# Reading a minibinder's interface with a MarR-family regulator

The surface this binder covers is mostly helical, with aromatic and aliphatic side chains interspersed with polar and charged ones. It belongs to a MarR-family DNA-binding transcriptional regulator from Paenibacillaceae, and the sequence shown may be just one domain of that protein.

Target: MQNNYDTLNTWLSFSQIYNGINDKLEQALQERFNMSLKEFYVLYFISQSGEKKLRLQQLQDLVGLSQSAISRLVARLEAKNCGALERAVCEADRRGIYTSITEYGEDKLERALQTYNEELQQELQTGKLNILDDIMKKLQ

Starting binder, 79 residues: MKEKTAKEIAVSLAEALVEILRRNKKNGNLPPDGIAFYFNFMMLIFLHLRSKGDITEEEAQRLIQEQVEVIMEIADEKQ

A model of the two together, with the target as the first chain:
Amino acid sequence: MQNNYDTLNTWLSFSQIYNGINDKLEQALQERFNMSLKEFYVLYFISQSGEKKLRLQQLQDLVGLSQSAISRLVARLEAKNCGALERAVCEADRRGIYTSITEYGEDKLERALQTYNEELQQELQTGKLNILDDIMKKLQ
Amino acid sequence: MKEKTAKEIAVSLAEALVEILRRNKKNGNLPPDGIAFYFNFMMLIFLHLRSKGDITEEEAQRLIQEQVEVIMEIADEKQ
């Protein structure tokens, strides 16, 4: 039997586990906050930036969305009934349009992060991540 | 004879993946889920190592925060 079958099986197992974890994270965020997983990461990465703002191009690179998709996502978070993000223009770079996180957005993110971590802790307890030991062995 | 610890293997993997991400961003070839896939993958590895006792809670938090800082640097780089 060849290592190629072992490698394929490892990839399939990891792929299923990774997708399953993301589905559970998104389900929890949707139920409690009406928030997609990508919306969560947009808020998170903006909050982790030094100036609490990022350009749309940076957000595209971080979360893997097209320009039109990230623009729609940011617009939903800027909307009057959400207000988690706001648009800013940098005086030093007039072509630089930034998306900033608001105080409301930071509060929402803090609560969402607690849910995210709780769900992830539950997944860690299942033992399904033991596949990572196999992956790390292959990288030696 | 030196054997690498699980922590050393994970840190080496993180360093290798960062170099690949920098190259891919420069060439316009970022993965479909963006840089966040790298972050999620490494976060799961560090949290798994903590759950097994290979690293402490403090070490896991520090290592994860380091990945956040690195991806912010990569996202700020110009193509």
């Amino acid at each position: 039997m060849q290592n190629n079958y072992d490698t394929l099986n490892t990839w399939l197992s990891f792929s299923q586990i990774y997708n399953g974890i993301n589905d559970k994270l998104e389900q929890a965020l949707q139920e409690r906050f009406n928030m997609s997983l990508k919306e969560f990461y947009v808020l998170y990465f903006i909050s982790q930036s030094g100036e609490k703002k990022l350009r749309l191009q940076q957000l595209q690179d971080l979360v893997g969305l097209s320009q039109s998709a990230i623009s729609r996502l940011v617009a939903r978070l800027e909307a009057k009934n959400c207000g988690a993000l706001e648009r800013a223009v940098c005086e030093a770079d007039r072509r630089g349009i930034y998306t900033s996180i608001t105080e409301y957005g930071e509060d929402k993110l803090e609560r969402a992060l607690q849910t995210y971590n709780e769900e992830l802790q539950q997944e860690l307890q299942t033992g399904k991540l033991n596949i990572l030991d196999d992956i790390m062995k292959k990288l030696q | 004879m030196k054997e690498k610890t699980a922590k050393e293997i994970a840190v080496s993997l993180a360093e290798a993946l960062v170099e690949i991400l920098r190259r891919n961003k420069k060439n316009g070839n970022l993965p479909p889920d963006g840089i966040a896939f790298y972050f999620n993958f490494m976060m799961l590895i560090f949290l798994h190592l903590r759950s097994k006792g290979d690293i402490t809670e403090e070490e896991a938090q520090r290592l994860i925060q380091e990945q956040v800082e690195v991806i912010m640097e990569i996202a700020d780089e110009k193509q």

Of the binder's three helices, the second makes most of the contacts. Every structure and outcome here reflects a model's prediction of the interface, not a laboratory measurement. Each round mutates the best binder so far, called the reference, and is judged against it.

## Round 1: L13F and L44K

With L13F and L44K, computed binding goes down sharply. Binder Leu13, in helix 1, originally rests against target Leu139, while Leu44, in helix 2, lightly brushes target Tyr18, Ile21, Leu120, Leu129 and Leu132. The mutant cannot be placed reliably, so its contacts are unknown. Burying a charged lysine in such oily surroundings is a plausible cause, though the bulkier phenylalanine may contribute. The starting design remains the reference.

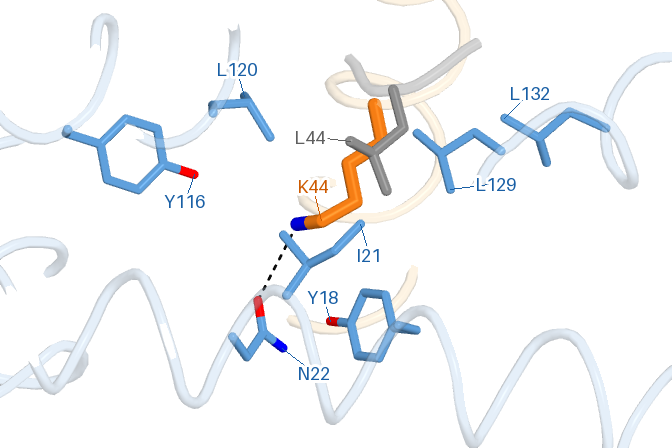
L44K near target Tyr18, Ile21, Leu120, Leu129 and Leu132, with the old side chain gray, the new one orange and target residues blue. These views use one predicted model apiece and draw its polar contacts as dashes; the description keeps to bonds found in a majority of the models.

## Round 2: K4Q and M43Q

K4Q and M43Q together are predicted to be harmless. Binder position 4, in the opening loop, only grazes target Gln140 either way. In helix 2, Met43 lies against target Tyr116 and Leu120, whereas glutamine hydrogen-bonds to Tyr116. The polar bond may offset the lost packing. Neither mutation is kept.

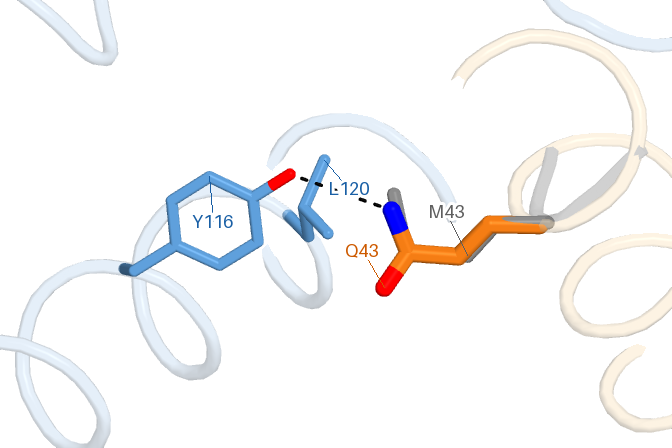
M43Q with target Tyr116 and Leu120.

## Round 3: R50E and A75V

Computed binding holds steady with R50E and A75V. Glutamate at binder position 50 gives up arginine's hydrogen bond to target Gln121. In helix 3, Val75 retains alanine's contact with target Leu62 and adds packing and a backbone hydrogen bond with target Gln58. Gains and losses may cancel, and the reference stands.

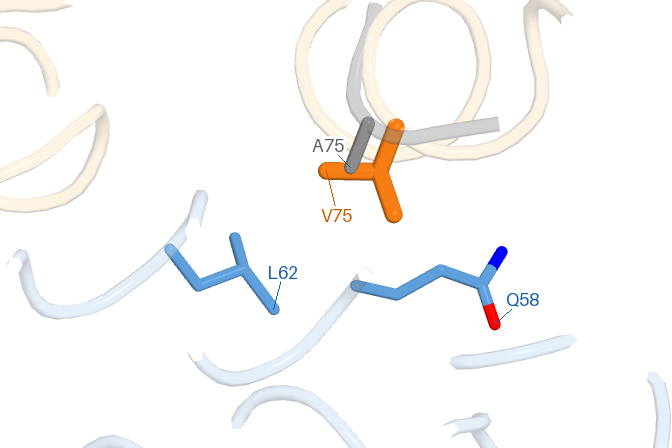
A75V with target Gln58 and Leu62.

## Round 4: I9M

I9M is expected to give neither a stronger nor a weaker binder. Ile9, in helix 1, touches target Met136 and Gln140. The more flexible methionine leaves Met136 but stays against Gln140, adding a backbone hydrogen bond there. This looks like an even exchange, and Ile9 stays.

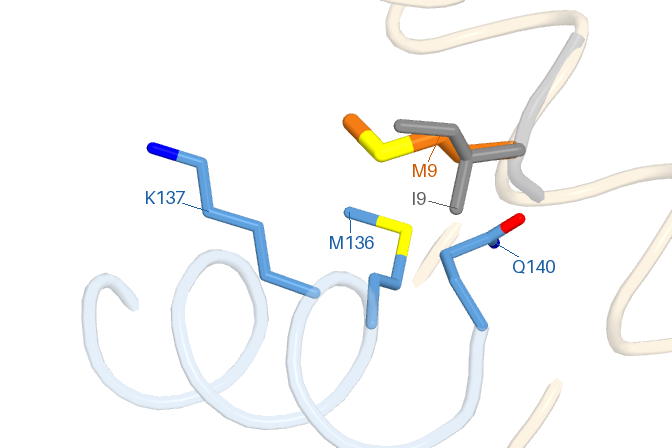
I9M with target Met136, Lys137 and Gln140.

## Round 5: I35F

The model finds the I35F design about as likely to bind as the reference. Near the start of helix 2, both side chains lie against target Asp61 and Leu62, with the same backbone-to-backbone hydrogen bonds. The ring fits but finds no new partner, and it is not adopted.

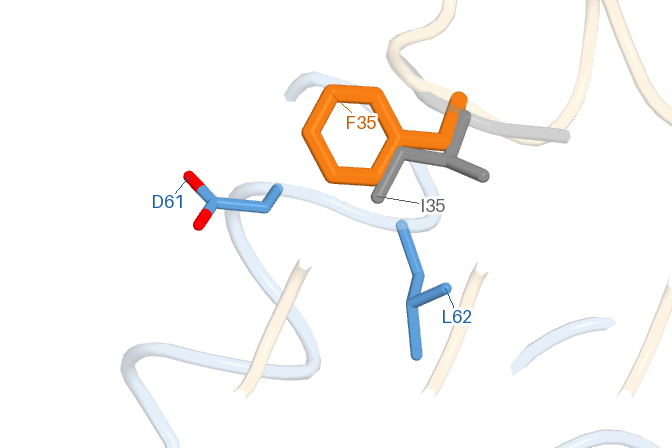
I35F with target Asp61 and Leu62.

## Round 6: N40S

N40S leaves the predicted stability of the complex about the same. Binder Asn40, in helix 2, both contacts and hydrogen-bonds to target Tyr41. The shorter serine keeps only the bond, suggesting that a small polar group suffices. The reference is unchanged.

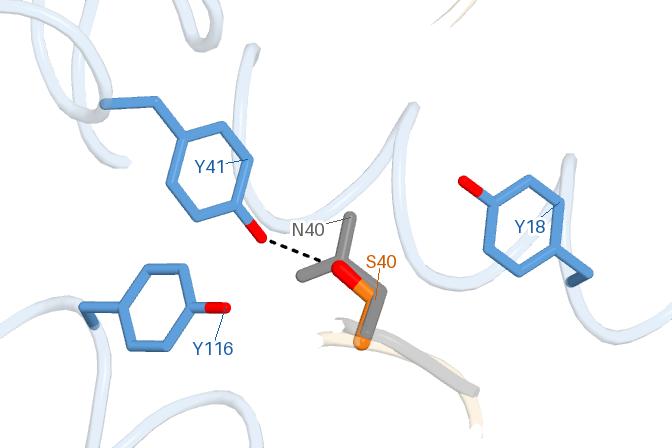
N40S with target Tyr18, Tyr41 and Tyr116.

## Round 7: S51H and M72I

S51H and M72I together are predicted to stabilize the complex. Binder Ser51, late in helix 2, has no lasting partner. Histidine reaches further, lying against target Leu124 and Gln125 and hydrogen-bonding to the Leu124 backbone. In helix 3, replacing Met72 with isoleucine moves the contact from target Phe45 to target Gln48 and Ser49, while binder Ala75 and Asp76 settle against target Gln58.

Histidine's new contacts are an attractive explanation, but neither mutation is tested alone, so the credit is shared. Both enter the reference.

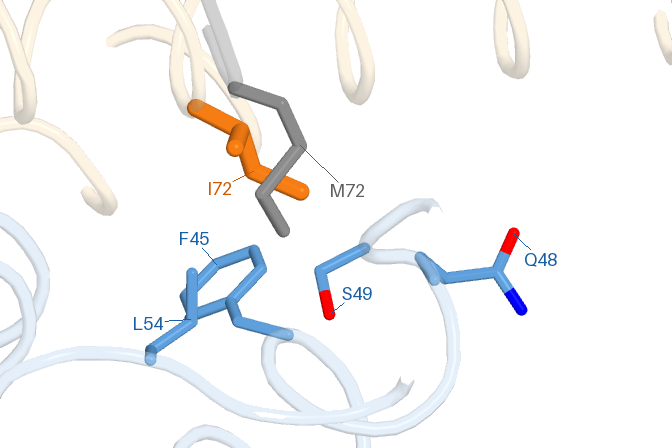
M72I with target Phe45, Gln48, Ser49 and Leu54.

## Round 8: L44Q

L44Q is expected to make a much weaker binder. Glutamine touches target Tyr18 just as leucine does, but binder Met43 loses target Leu120, and binder Leu47 shifts from target Leu124 to Leu120. An amide probably pays heavily for shedding water in this hydrophobic setting, as round 1's lysine may have. A residue with few close contacts can still matter greatly, and Leu44 is retained.

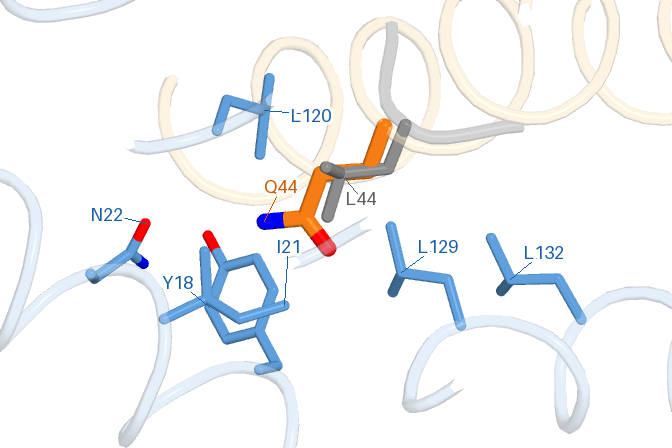
L44Q with target Tyr18, Ile21, Asn22, Leu120, Leu129 and Leu132.

## Round 9: F41Y and H48T

The pair F41Y and H48T is predicted to be very harmful. In helix 2, Tyr41 of the binder keeps phenylalanine's contact with target Phe14 and adds target Tyr18. Binder His48 sits against target Leu129, Asn130, Leu132 and Asp133, hydrogen-bonding to Asp133, whereas threonine only skims the nearby leucines. Its short reach is a likely cause, although burying the tyrosine hydroxyl could also be costly. Both mutations are dropped.

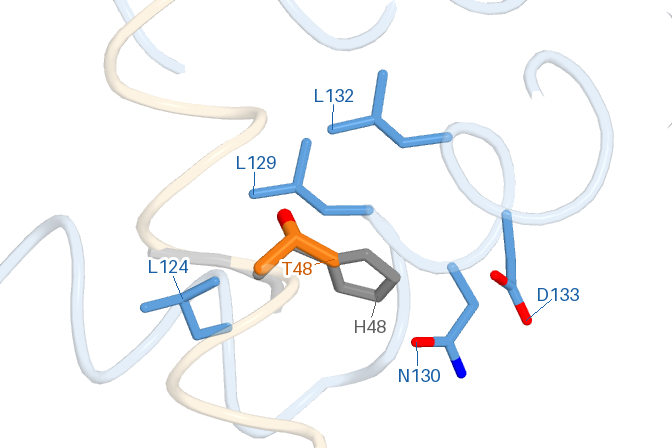
H48T with target Leu124, Leu129, Asn130, Leu132 and Asp133.

## Round 10: G34A and F37L

G34A with F37L hardly moves computed binding. Early in helix 2, binder Gly34 makes glancing contact with the target from Asp61 to Gly64, and alanine has no consistent partner. Leu37 takes over phenylalanine's contact with target Tyr18, so a ring seems optional there. Binder Ile35 loses its backbone hydrogen bonds at no evident net cost. The reference stays.

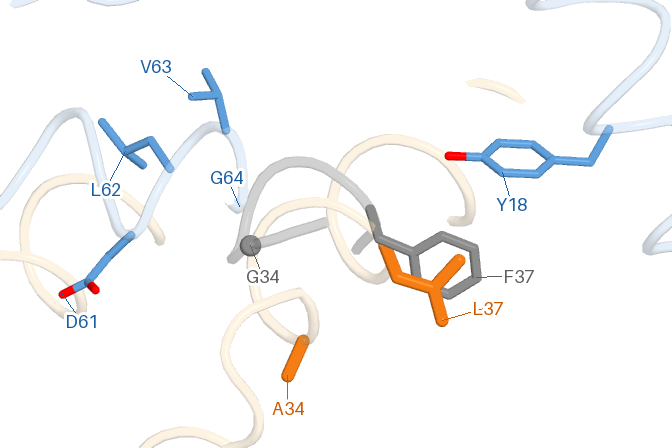
F37L and G34A with target Tyr18, Asp61, Leu62, Val63 and Gly64.

## Round 11: K4R

K4R is predicted to be harmless, without being helpful. Binder Lys4 merely brushes target Gln140, while arginine hydrogen-bonds to the backbone of target Leu139 and forms a backbone hydrogen bond with Gln140. Bonds between chain ends, where water competes, may be worth little. Lys4 remains.

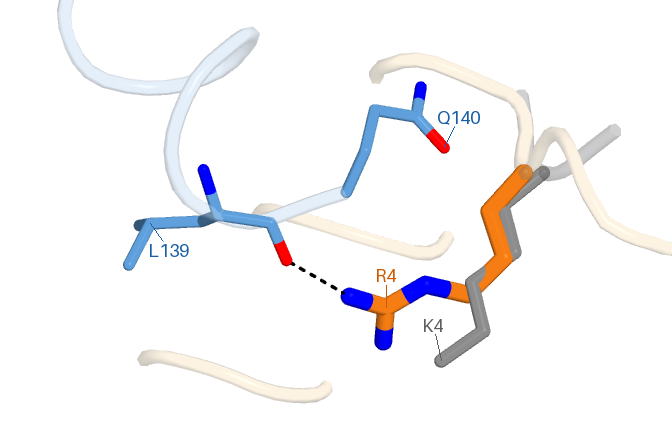
K4R with target Leu139 and Gln140.

## Round 12: H48R

By the model, H48R makes the design neither more nor less likely to bind. Arginine preserves histidine's packing against target Leu129, Asn130 and Leu132, hydrogen-bonds to Asn130 and forms a salt bridge with target Asp133. Unlike threonine, it spans both the oily and polar parts of the site, which may be why it is tolerated. It is not carried forward.

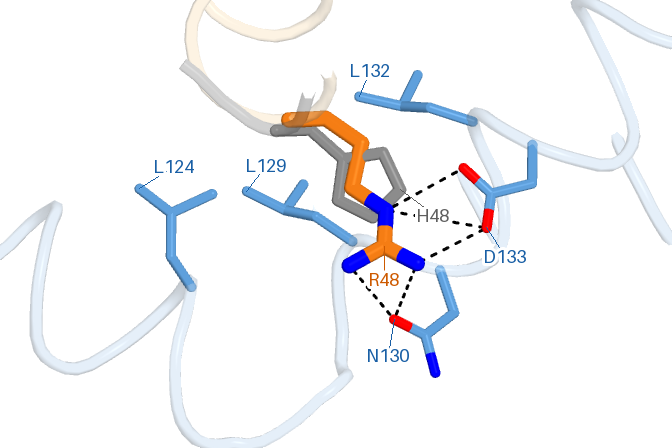
H48R with target Leu124, Leu129, Asn130, Leu132 and Asp133.

## Round 13: K52R

Computed binding stays level with K52R. Late in helix 2, lysine and arginine each lie against target Asp133 and form a salt bridge with it. The swap conserves both charge and partner, and the reference keeps lysine.

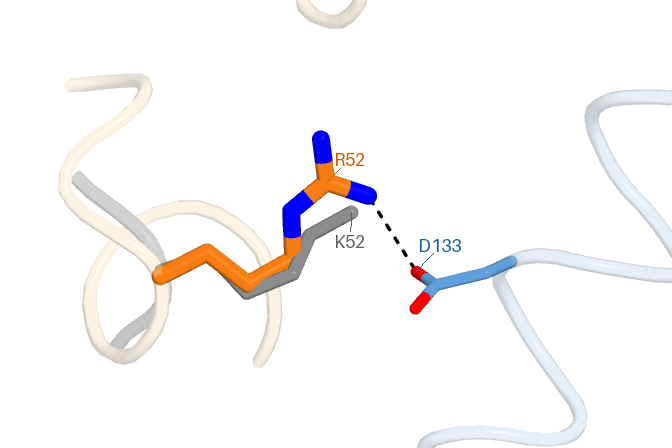
K52R with target Asp133.

## Round 14: H48Y and I72M

H48Y combined with I72M is predicted to destabilize the complex. Tyrosine retains histidine's contacts and adds a hydrogen bond to target Asn130, though binder Lys52 no longer rests against target Asp133. Methionine at binder position 72 trades target Gln48 for Phe45 and Leu54, and binder Ala75 loses target Gln58.

The contacts do not clearly explain the decline. The large neutral ring may suit its site less well, or undoing part of round 7 may hurt. Neither mutation is kept.

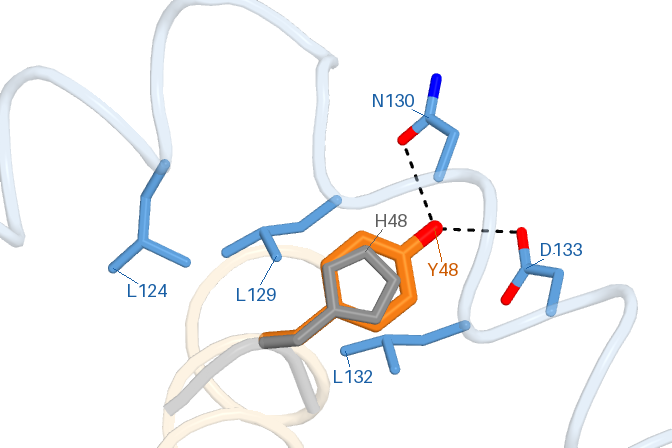
H48Y with target Leu124, Leu129, Asn130, Leu132 and Asp133.

## Round 15: H48K

The H48K binder is expected to be about as strong as the reference. Lysine lies along target Leu124 and Leu132, hydrogen-bonds to target Asn130 and turns histidine's hydrogen bond with target Asp133 into a salt bridge. As with arginine, a long chain with a basic tip seems an adequate substitute. His48 stays.

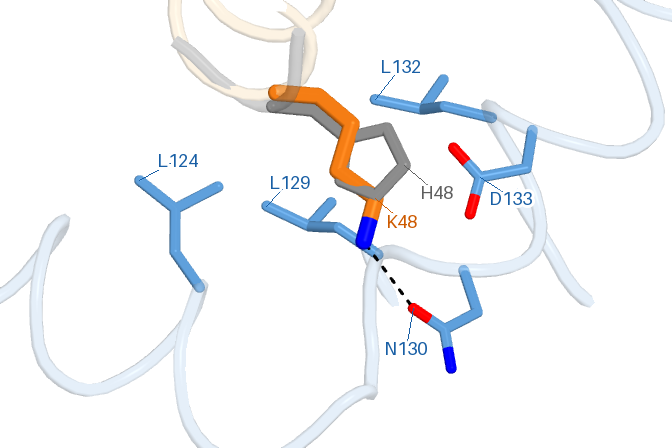
H48K with target Leu124, Leu129, Asn130, Leu132 and Asp133.

## Round 16: A36L

With A36L, computed binding goes up. Binder Ala36, early in helix 2, touches target Phe45 and shares a backbone hydrogen bond with target Leu62. Leucine gives up that bond but nestles against both Tyr41 and Phe45 of the target, probably filling space beside the rings that alanine leaves open. Binder Pro32 also meets target Gly64.

Binder Ile35 loses its backbone bonds and Phe37 gains target Phe14, but both shifts also occur in rounds 12 and 15 without benefit. That points toward leucine's own packing. A36L joins the reference.

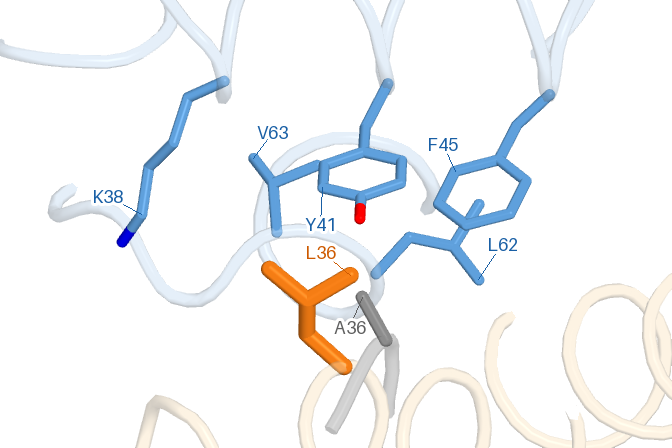
A36L with target Lys38, Tyr41, Phe45, Leu62 and Val63.

## Round 17: I9F and K52H

Together, I9F and K52H are predicted to be harmless. Binder Phe9 keeps isoleucine's contacts with target Met136 and Gln140 and adds Leu139. His52 exchanges lysine's salt bridge to target Asp133 for a hydrogen bond to target Asn130. Extra packing may offset the lost charge pair, or both may matter little. The reference holds.

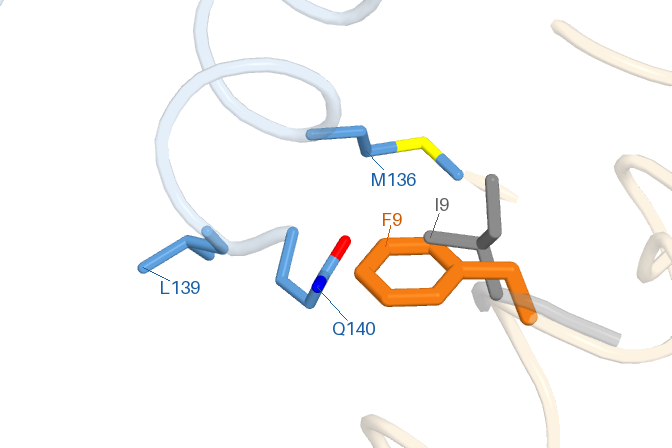
I9F with target Met136, Leu139 and Gln140.

## Round 18: E3Y and Q65E

E3Y and Q65E neither stabilize nor destabilize the modelled complex appreciably. Binder position 3, in the opening loop, has no regular target partner before or after. Position 65, in helix 3, only grazes target Gln48 with either side chain. Both seem too peripheral to matter, and neither mutation is adopted.

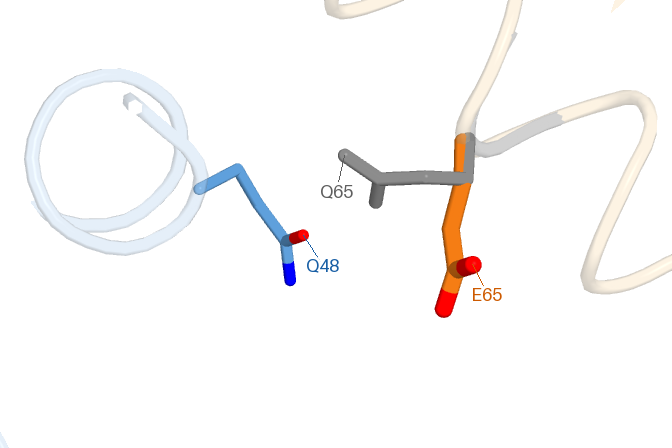
Q65E with target Gln48.

## Round 19: D33E

D33E leaves computed binding roughly where it was. From the binder's loop before helix 2, either acid forms a salt bridge with target Lys38. Binder Leu36 now also touches Lys38, but the extra length brings no clear gain, and Asp33 stays.

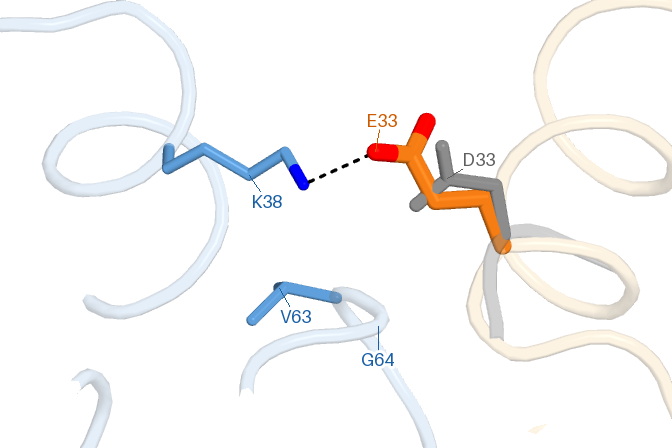
D33E with target Lys38, Val63 and Gly64.

## What the predictions favor

The best design is the reference from round 16, carrying A36L, S51H and M72I. Its interface is modelled with confidence, and it is expected to be a much stronger binder than the starting design.

Final binder: MKEKTAKEIAVSLAEALVEILRRNKKNGNLPPDGILFYFNFMMLIFLHLRHKGDITEEEAQRLIQEQVEVIIEIADEKQ

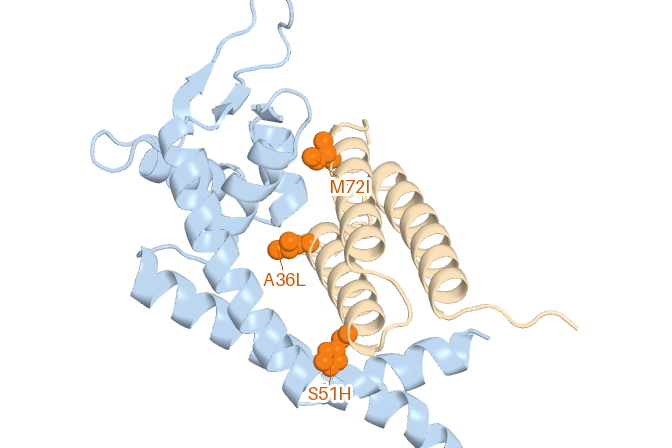
The whole final complex, with the target pale blue, the binder pale orange and side chains that differ from the start as orange spheres.

The predictions favor a largely hydrophobic face on helix 2. Binder position 36 does better with leucine than alanine against target Tyr41 and Phe45, and position 44 favors leucine near target Tyr18. Binder Phe37 and Phe41 cover target Phe14, while Phe39, Ile45, Leu47 and Leu49 supply further nonpolar contacts whose individual value is untested.

Further along, position 48 suits histidine, arginine or lysine, each reaching target Asp133 while covering Leu132. His51, against target Leu124 and Gln125, and Ile72, against target Ser49 and Leu54, are favored as a pair.

The clearest thing to avoid is a polar or charged side chain at binder position 44. Threonine or tyrosine at 48, tyrosine at 41 and phenylalanine at 13 also warrant caution, though each appears only alongside another mutation. Added bonds at the binder's N-terminus and like-for-like charge swaps bring no predicted gain.